The target is the CRISPR-associated endoribonuclease Cas2 from Streptococcus mutans serotype c. The site in question combines helices, strands and the loops between them, and the binder is an antibody Fv.

Target sequence: MRMILMFDMPTDTAEERKAYRKFRKFLLSEGFIMHQFSVYSKLLLNNSANTAMIARLKENNPKKGNITLLTVTEKQFARMIYLNGERDTSIANSDSRLVFLGEAFPDET

Starting design: VH: QVQLVQSGAEVKKPGSSVKVSCKASGGAFLKYTSHWVRQAPGQGLEWMGGIAVLPEMIDYNQRFKGRVTITADESTSTAYMELSSLRSEDTAVYYCARAPLFPPDVDGFQYWGQGTLVTVSS VL: DIVMTQTPLSLSVTPGQPASISCRSSQSLLGLFGINKLHWYLQKPGQSPQLLIYFGSNRLSGVPDRFSGSGSGTDFTLKISRVEAEDVGVYYCMQLILLRATFGQGTKLEIK

In silico complex, binder last:
Amino acid sequence: MRMILMFDMPTDTAEERKAYRKFRKFLLSEGFIMHQFSVYSKLLLNNSANTAMIARLKENNPKKGNITLLTVTEKQFARMIYLNGERDTSIANSDSRLVFLGEAFPDET
Amino acid sequence: QVQLVQSGAEVKKPGSSVKVSCKASGGAFLKYTSHWVRQAPGQGLEWMGGIAVLPEMIDYNQRFKGRVTITADESTSTAYMELSSLRSEDTAVYYCARAPLFPPDVDGFQYWGQGTLVTVSS
Amino acid sequence: DIVMTQTPLSLSVTPGQPASISCRSSQSLLGLFGINKLHWYLQKPGQSPQLLIYFGSNRLSGVPDRFSGSGSGTDFTLKISRVEAEDVGVYYCMQLILLRATFGQGTKLEIK
């Protein structure tokens, strides 16, 4: 299992910047890997590890900004397909949604 | 709307150091990464390193590791690059550049300074 | 480190004719959300470089539509449909992933 964490926090004040640094430090200490600015992931062994990680994230929630979690299986992650690459022309002004498409997906259930 | 103004040209002796400044006007300083790129006479562009103030991250081209120090002062919206132990091969134009930290709109080095000529001669 | 290789290194073009520049990376530049981390610059004689194309194919505002970028993953192309005198200079591809960047060697475009 893999958890993808995306966060966008305000950084206009010194207090907000301190909260940002604290949360990022927490993520790195928990074994999250930075993929992009604002995008992190962590490998999880099972559903119990996922539930425990969510509980720790709620405990350390900076309570400001947008923080989004998505947990997928490794097979789902390997099949991730991105249909649109241009962020600026989207009606939603965001192409950050994950879409699973394809033929011949392995039957692993 | 972002403008980058660099410090003036410098003439240096081998073995000395140079520190080039890059002051930004317009735009939020924390919403960009700052980069340094050099160009020796008749040569291509060479990335030297980059810095983000938040998150606190610095990365250097391995070729310059140990001689280059990149810093940023948010209060003055100024990035700095210091190159030590200068050699004649370090004679080049040094550019500062900026890329968006959160690039949903534009990415790459959208803004460039005017360049700073550093001449290293005995 | 990601190596960026441009071909050709020099190009001489009759005005009004097309030009094509290739850029190859040593590893895929396709990001997590299918976005290519590849950008194109023009450095005109005596000037700072300027961004032309970002994310492989997106023209920066103010860049003429005769410039187009294409490709994905490891192979990218910059095309100029009709070369004009003002297009003279050196073209660079660059990858940028987090803070780390690498330029290609540059392609010098000249008018015959």

Residues are numbered sequentially along each chain, not by an antibody scheme. All structures and all gains or losses in binding are computed, and none has been checked by experiment.

Step 1 combines heavy-chain D105N in CDR-H3 with light-chain L98N in CDR-L3. The starting design cannot be placed reliably on Cas2, so neither old residue has known partners. The calculation disfavors the pair, and it is dropped. The variant's placement is also uncertain, leaving no contacts to explain the result.

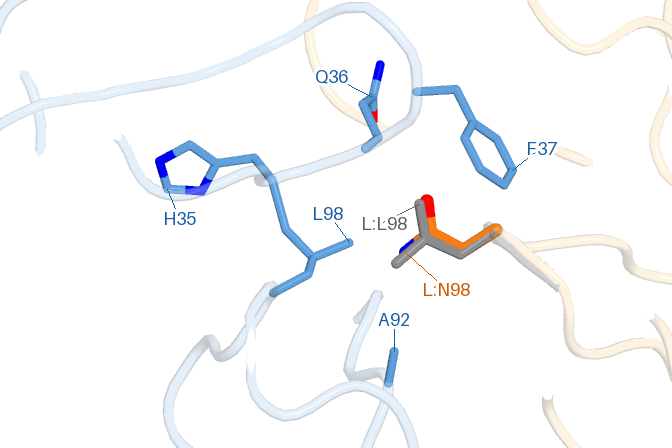
Light-chain L98N near target H35, Q36 and F37, with the old binder overlaid on the new pose, the old side chain gray, the new one orange and target residues blue. In every panel, a dashed line is a polar contact in that particular model; the discussion ignores those that don't recur across predictions.

Step 2 makes heavy-chain P55L, replacing a CDR-H2 proline with no assignable contacts. Predicted binding is about the same, and the proline stays. The leucine variant has no dependable pose either.

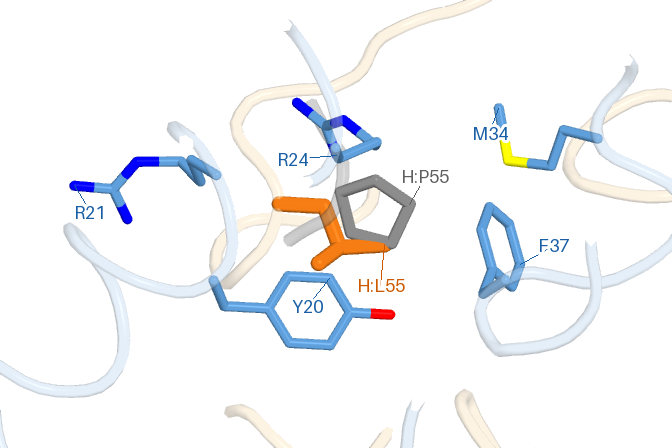
Heavy-chain P55L with target Y20, R21, R24, M34 and F37.

Step 3 shrinks a CDR-L1 side chain of unknown contacts with light-chain F33V. The calculation shows no real preference, so the starting design stands. How the antibody would sit remains unresolved.

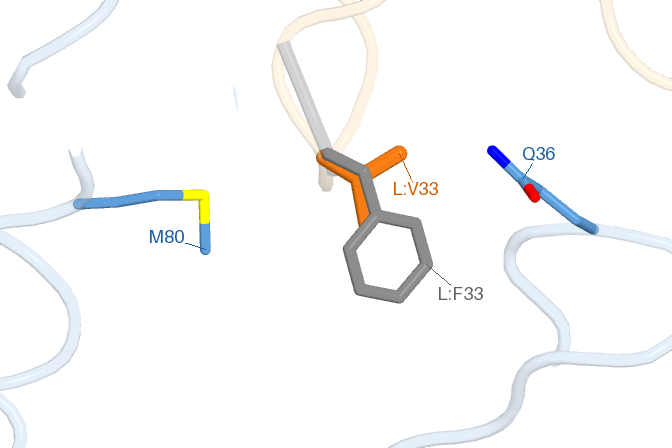
Light-chain F33V near target Q36 and M80, with the old binder overlaid on the new pose.

Step 4 joins heavy-chain L54M/E56D in CDR-H2 to light-chain K37E in CDR-L1, again with no established contacts for the old residues. The prediction hardly moves, and the set is not kept. Even with a charge reversed, no reliable pose emerges.

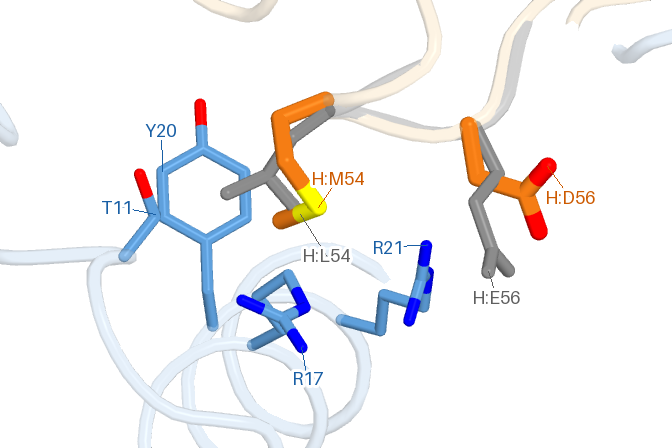
Heavy-chain L54M/E56D near target T11, R17, Y20 and R21, with the old binder overlaid on the new pose.

Step 5 makes heavy-chain K31R/V53P, at CDR-H1 and CDR-H2 positions whose partners are likewise unknown. The result is a better predicted binder and becomes the best design so far. A credible pose appears, in which heavy-chain R31 forms a salt bridge with target D8 and hydrogen-bonds to the backbone of target M9, while the heavy-chain P53 backbone bonds to target R21. Arginine can donate hydrogen bonds over a wider span than lysine, and proline may steady its loop, but their contributions cannot be separated.

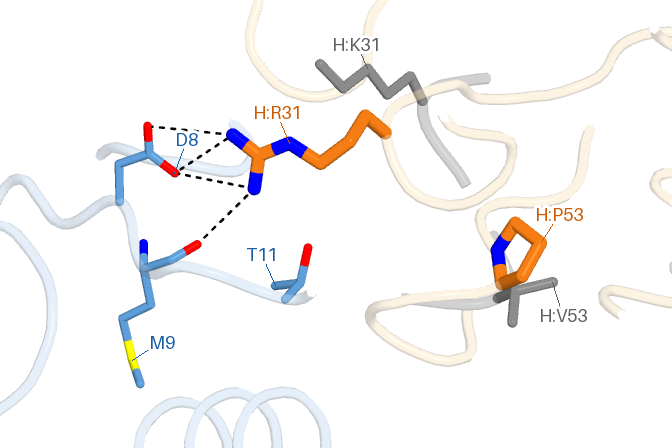
Heavy-chain K31R/V53P with target D8, M9 and T11.

Step 6 pairs heavy-chain R31K with light-chain L32I. The arginine holds target D8 and M9, and the leucine rests on target F77. Predicted binding is essentially level, and neither substitution is retained. The lysine only grazes target T11 and D12, whereas the isoleucine meets target H35 and F77 and makes a backbone hydrogen bond to Y82. Light-chain gains may offset the lost salt bridge.

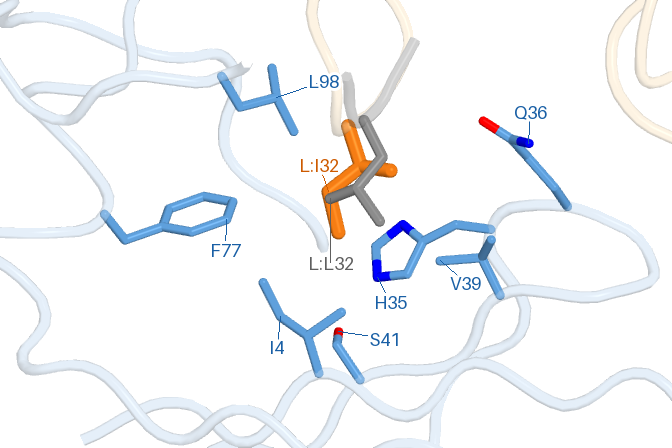
Light-chain L32I among target I4, H35, Q36, V39 and F77.

Step 7 introduces light-chain L29W at a CDR-L1 position with no lasting target contact. This is a poorer predicted binder and is set aside. The tryptophan reaches target D88, but the pose moves and heavy-chain R31 loses target D8 and M9. The new contact probably does not repay those polar bonds.

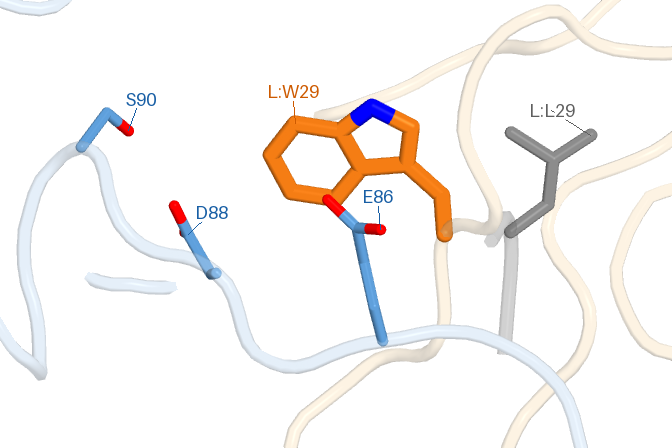
Light-chain L29W near target E86, D88 and S90, with the old binder overlaid on the new pose.

Step 8 makes heavy-chain L30I/P55A/A99S. The leucine lies against target R17 and the proline against target R24 and F37, while the alanine has no consistent partner. The calculation favors the trio, which is carried forward. Heavy-chain I30 and A55 keep the old contacts, A55 adds a backbone hydrogen bond to target R24, and the serine stays unengaged. Heavy-chain F102 also trades target F37 for D8. Removing the proline may let the backbone settle toward target R24, though that substitution is not tested alone.

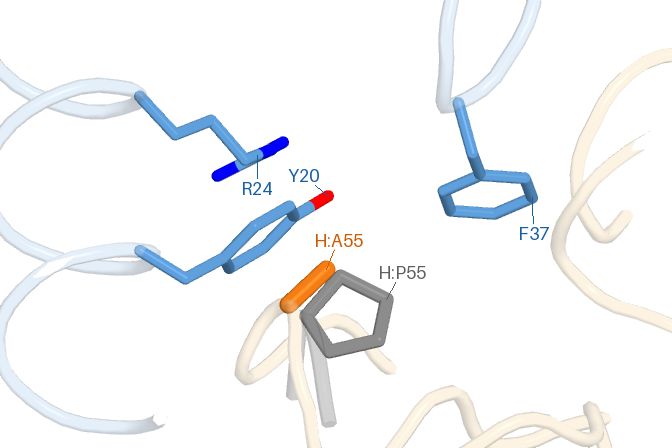
Heavy-chain P55A with target Y20, R24 and F37.

Step 9 applies light-chain G56A/I97N to two residues that do not steadily touch Cas2. Predicted binding is little changed, and the pair is left out. The asparagine just brushes target H35, and contacts rearrange around CDR-H3 without evident net benefit.

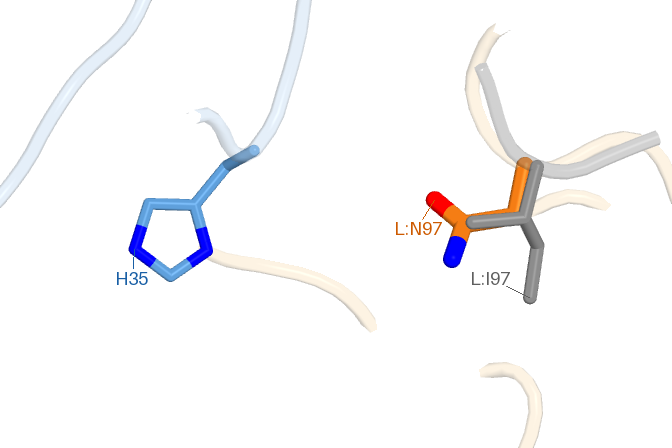
Light-chain I97N beside target H35.

Step 10 makes heavy-chain R31K/L54M/A55F. On the target, the arginine engages D8, M9 and T11, the leucine T11, R17, Y20 and R21, and the alanine R24 and F37. The variant is a far poorer predicted binder and is discarded. The lysine pairs with target D12 instead of D8, the methionine loses target Y20, and the phenylalanine takes up that contact. Heavy-chain P53 also loses its bond to target R21. Both the broken arginine network and crowding in CDR-H2 could contribute.

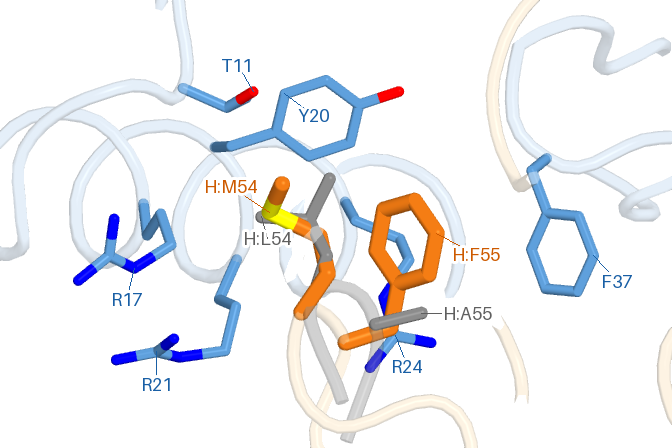
Heavy-chain L54M/A55F with target T11, R17, Y20, R21, R24 and F37.

Step 11 makes light-chain N36Q/I97N, where neither old residue has a regular target partner. The calculation slightly favors it, making it the best design so far. The glutamine stays out of steady contact and the asparagine skims target H35. Light-chain G34 gains a backbone hydrogen bond to target Y82 as light-chain F33 leaves target V39, so the small benefit may be indirect.

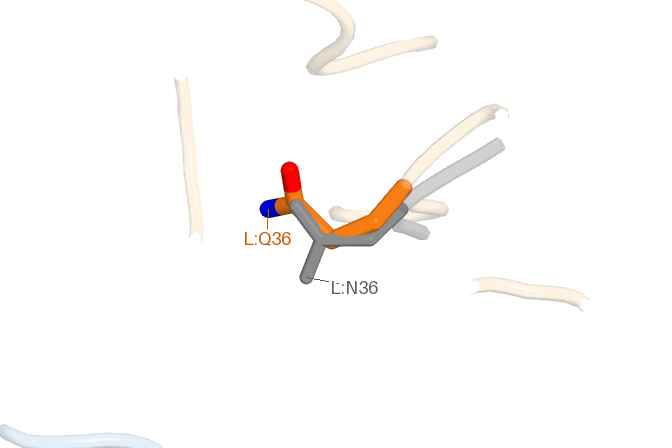
Light-chain N36Q, with no target residue near enough to draw.

Step 12 trims a side chain that leans on target F37, with heavy-chain T33A. A better predicted binder results, and the alanine is kept. It has no stable contact, and the adjusted pose loses both the salt bridge from heavy-chain E56 to target R21 and the bond from light-chain G34 to target Y82. The contacts do not explain the gain.

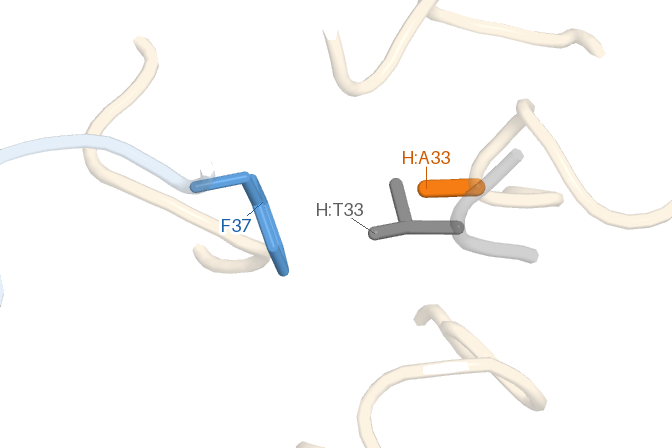
Heavy-chain T33A beside target F37.

Step 13 combines heavy-chain R31K with light-chain N97I. The arginine bonds to target D8, M9 and T11, and the asparagine lightly touches target H35. The combination is disfavored by the calculation and not adopted. The isoleucine meets target E103, but the lysine makes only glancing contact with target T11 and D12. Losing the arginine's bonds is a likely cost, here without the compensation suggested in step 6.

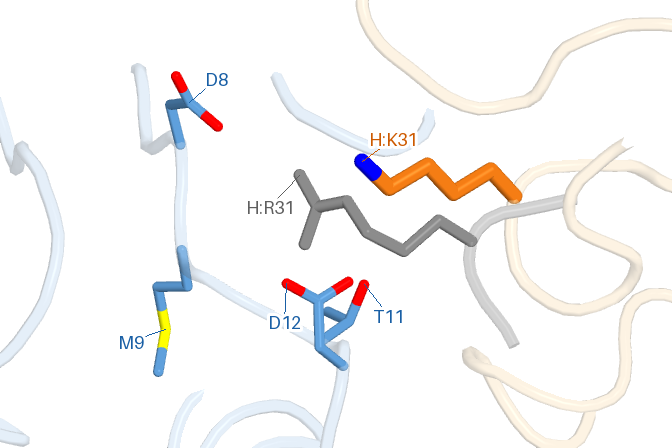
Heavy-chain R31K with target D8, M9, T11 and D12.

Step 14 is light-chain L98F, enlarging a leucine nestled against target M34, Q36 and F37. Phenylalanine gives a poorer predicted binder, so leucine remains. The ring keeps those neighbors and adds target H35, but the antibody shifts and light-chain L99 comes off target F37. The extra bulk seems to disturb the fit of CDR-L3.

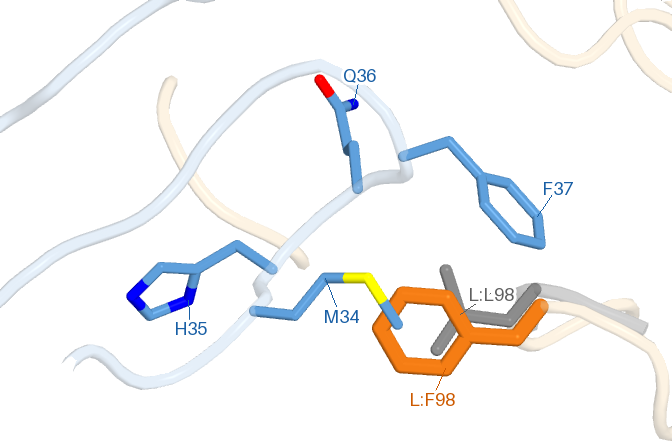
Light-chain L98F with target M34, H35, Q36 and F37.

Step 15 brings together heavy-chain L54E/A55W and light-chain K37N. The leucine and alanine cover target T11, R17, Y20, R24 and F37, with backbone bonds to R21 and R24, and the lysine hydrogen-bonds to the backbone of target H35. The calculation strongly disfavors the set, and it is dropped. No trustworthy pose remains. Charge in place of a packed leucine, the tryptophan's size and removal of the lysine are all possible causes.

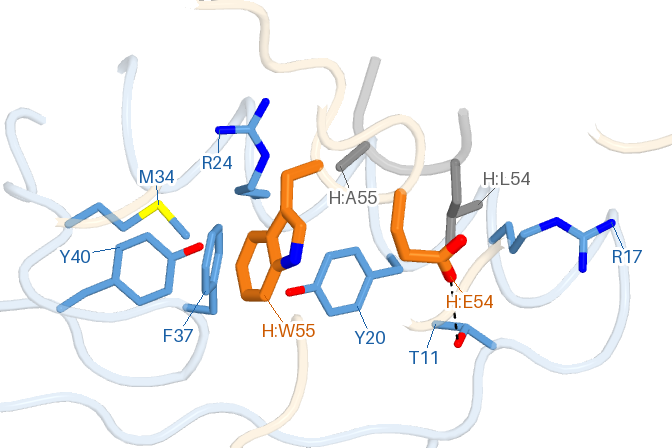
Heavy-chain L54E/A55W with target T11, R17, Y20, R24, M34 and F37.

Step 16 makes heavy-chain A55Y/L101F. Both old residues touch target F37, and the alanine also engages target R24. The design is a poorer predicted binder and goes no further. The phenylalanine stays on target F37, while the tyrosine adds contact with target M34 and hydrogen bonds to Y20 and the F37 backbone. However, heavy-chain R31, L54 and M57 lose target M9, R17 and R24, respectively, suggesting that the larger residues fit at the expense of others.

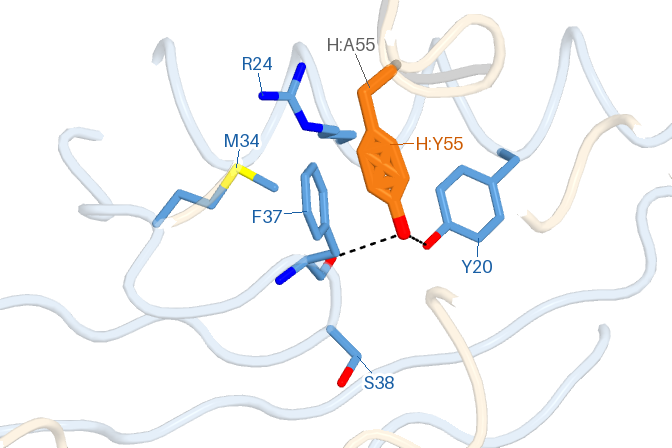
Heavy-chain A55Y with target Y20, R24, M34, F37 and S38.

Step 17 places light-chain L60F in CDR-L2, where the leucine has no persistent target contact. It is favored by the calculation and joins the best design so far. The phenylalanine has no steady partner either, but heavy-chain P104 gains a backbone hydrogen bond to target Q36 and settles against target V39. An indirect effect on how CDR-H3 sits is plausible.

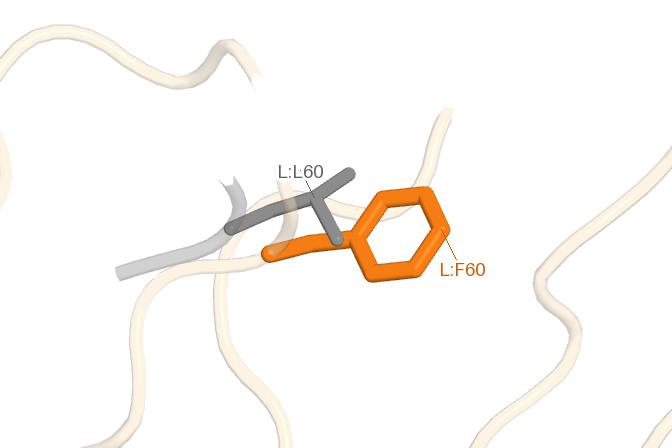
Light-chain L60F, with no target residue within drawing range.

Step 18 couples heavy-chain A55W with light-chain G34W. The alanine sits against target R24 and F37, and the glycine scarcely reaches target Y82. This much poorer predicted binder is not kept. The heavy-chain tryptophan contacts target Y20, R24 and M34, and the light-chain one target A78 and M80. Heavy-chain A52 loses target F37, and heavy-chain M57 loses target R24 and M34, so the added volume appears to unseat CDR-H2.

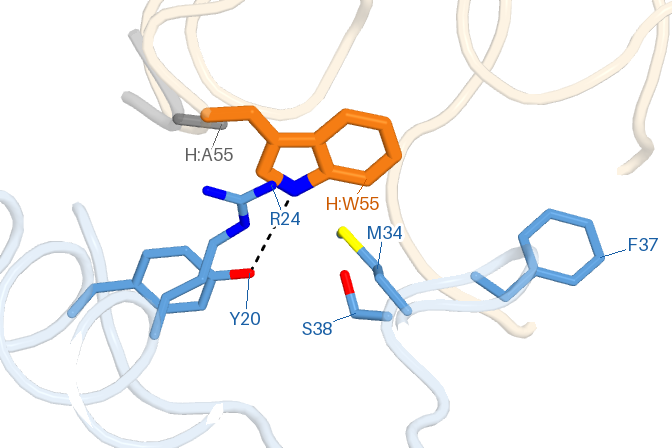
Heavy-chain A55W with target Y20, R24, M34, F37 and S38.

Step 19 makes heavy-chain A55Y/M57Q/L101Y. The old residues all touch target F37, with the alanine also on R24 and the methionine on R24 and M34. The calculation disfavors the change, and the best design so far stands. Heavy-chain Y55 hydrogen-bonds to target Y20 and the F37 backbone, and heavy-chain Y101 keeps target F37, but the glutamine only skims the methionine's former partners. The new polar bonds probably cannot replace that nonpolar packing.

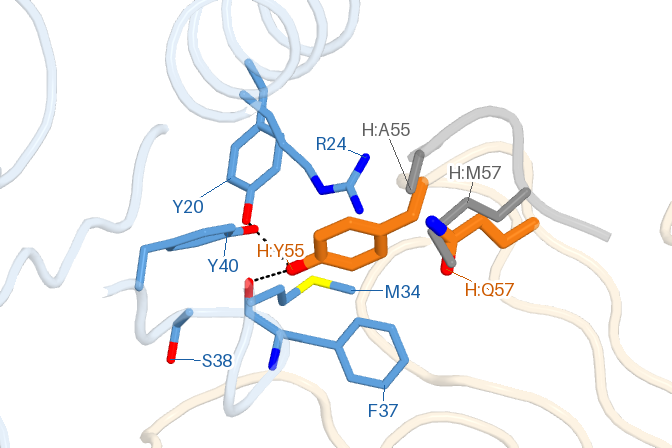
Heavy-chain A55Y/M57Q with target Y20, R24, M34, F37, S38 and Y40.

The best design overall comes from step 17 and carries heavy-chain L30I/K31R/T33A/V53P/P55A/A99S and light-chain N36Q/L60F/I97N. It is a far better predicted binder than the starting design, and its interface is modelled with confidence.

Final design: VH: QVQLVQSGAEVKKPGSSVKVSCKASGGAFIRYASHWVRQAPGQGLEWMGGIAPLAEMIDYNQRFKGRVTITADESTSTAYMELSSLRSEDTAVYYCARSPLFPPDVDGFQYWGQGTLVTVSS VL: DIVMTQTPLSLSVTPGQPASISCRSSQSLLGLFGIQKLHWYLQKPGQSPQLLIYFGSNRFSGVPDRFSGSGSGTDFTLKISRVEAEDVGVYYCMQLNLLRATFGQGTKLEIK

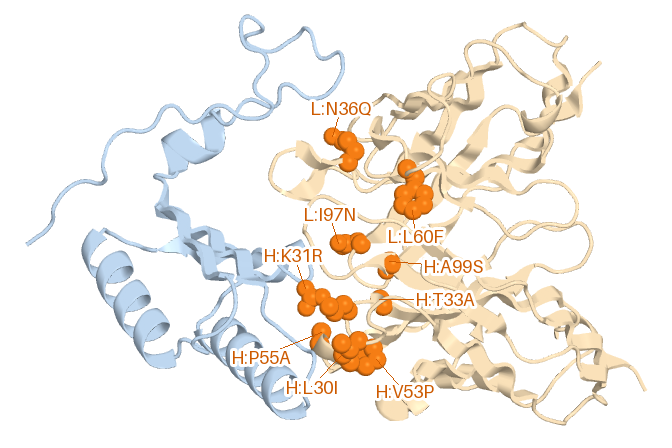
The whole final complex, with Cas2 pale blue, the antibody pale orange and side chains that differ from the start as orange spheres.

The predictions favor a binder that pairs a polar anchor with closely fitted nonpolar packing. The anchor is arginine at heavy-chain 31, bonded to target D8, M9 and T11, a network that lysine never reproduces. The packing centers on target F37, surrounded by small or aliphatic side chains at heavy-chain A52, A55, M57 and L101 and light-chain L98 and L99. Along the target helix bearing R17, Y20, R21 and R24, heavy-chain 53 to 55 supply backbone hydrogen bonds, heavy-chain I30 and L54 add nonpolar cover, and heavy-chain framework E74 forms salt bridges with target R17 and R21. Heavy-chain F102 and P104 extend the modelled interface to target Q36, S38 and V39. Hydrophobic light-chain L32 and F33 cover target I4, H35, F77 and M80, and light-chain K37 bonds to the target H35 backbone.

The predictions argue against phenylalanine at light-chain 98 and tryptophan at light-chain 29. They also disfavor every design with an aromatic residue at heavy-chain 55 or a polar one at heavy-chain 54 or 57, although those substitutions always come with others. They favor alanine at heavy-chain 33 and phenylalanine at light-chain 60, neither of which steadily touches Cas2, so a substitution is best judged by its modelled effect on the whole interface as well as by its own contacts.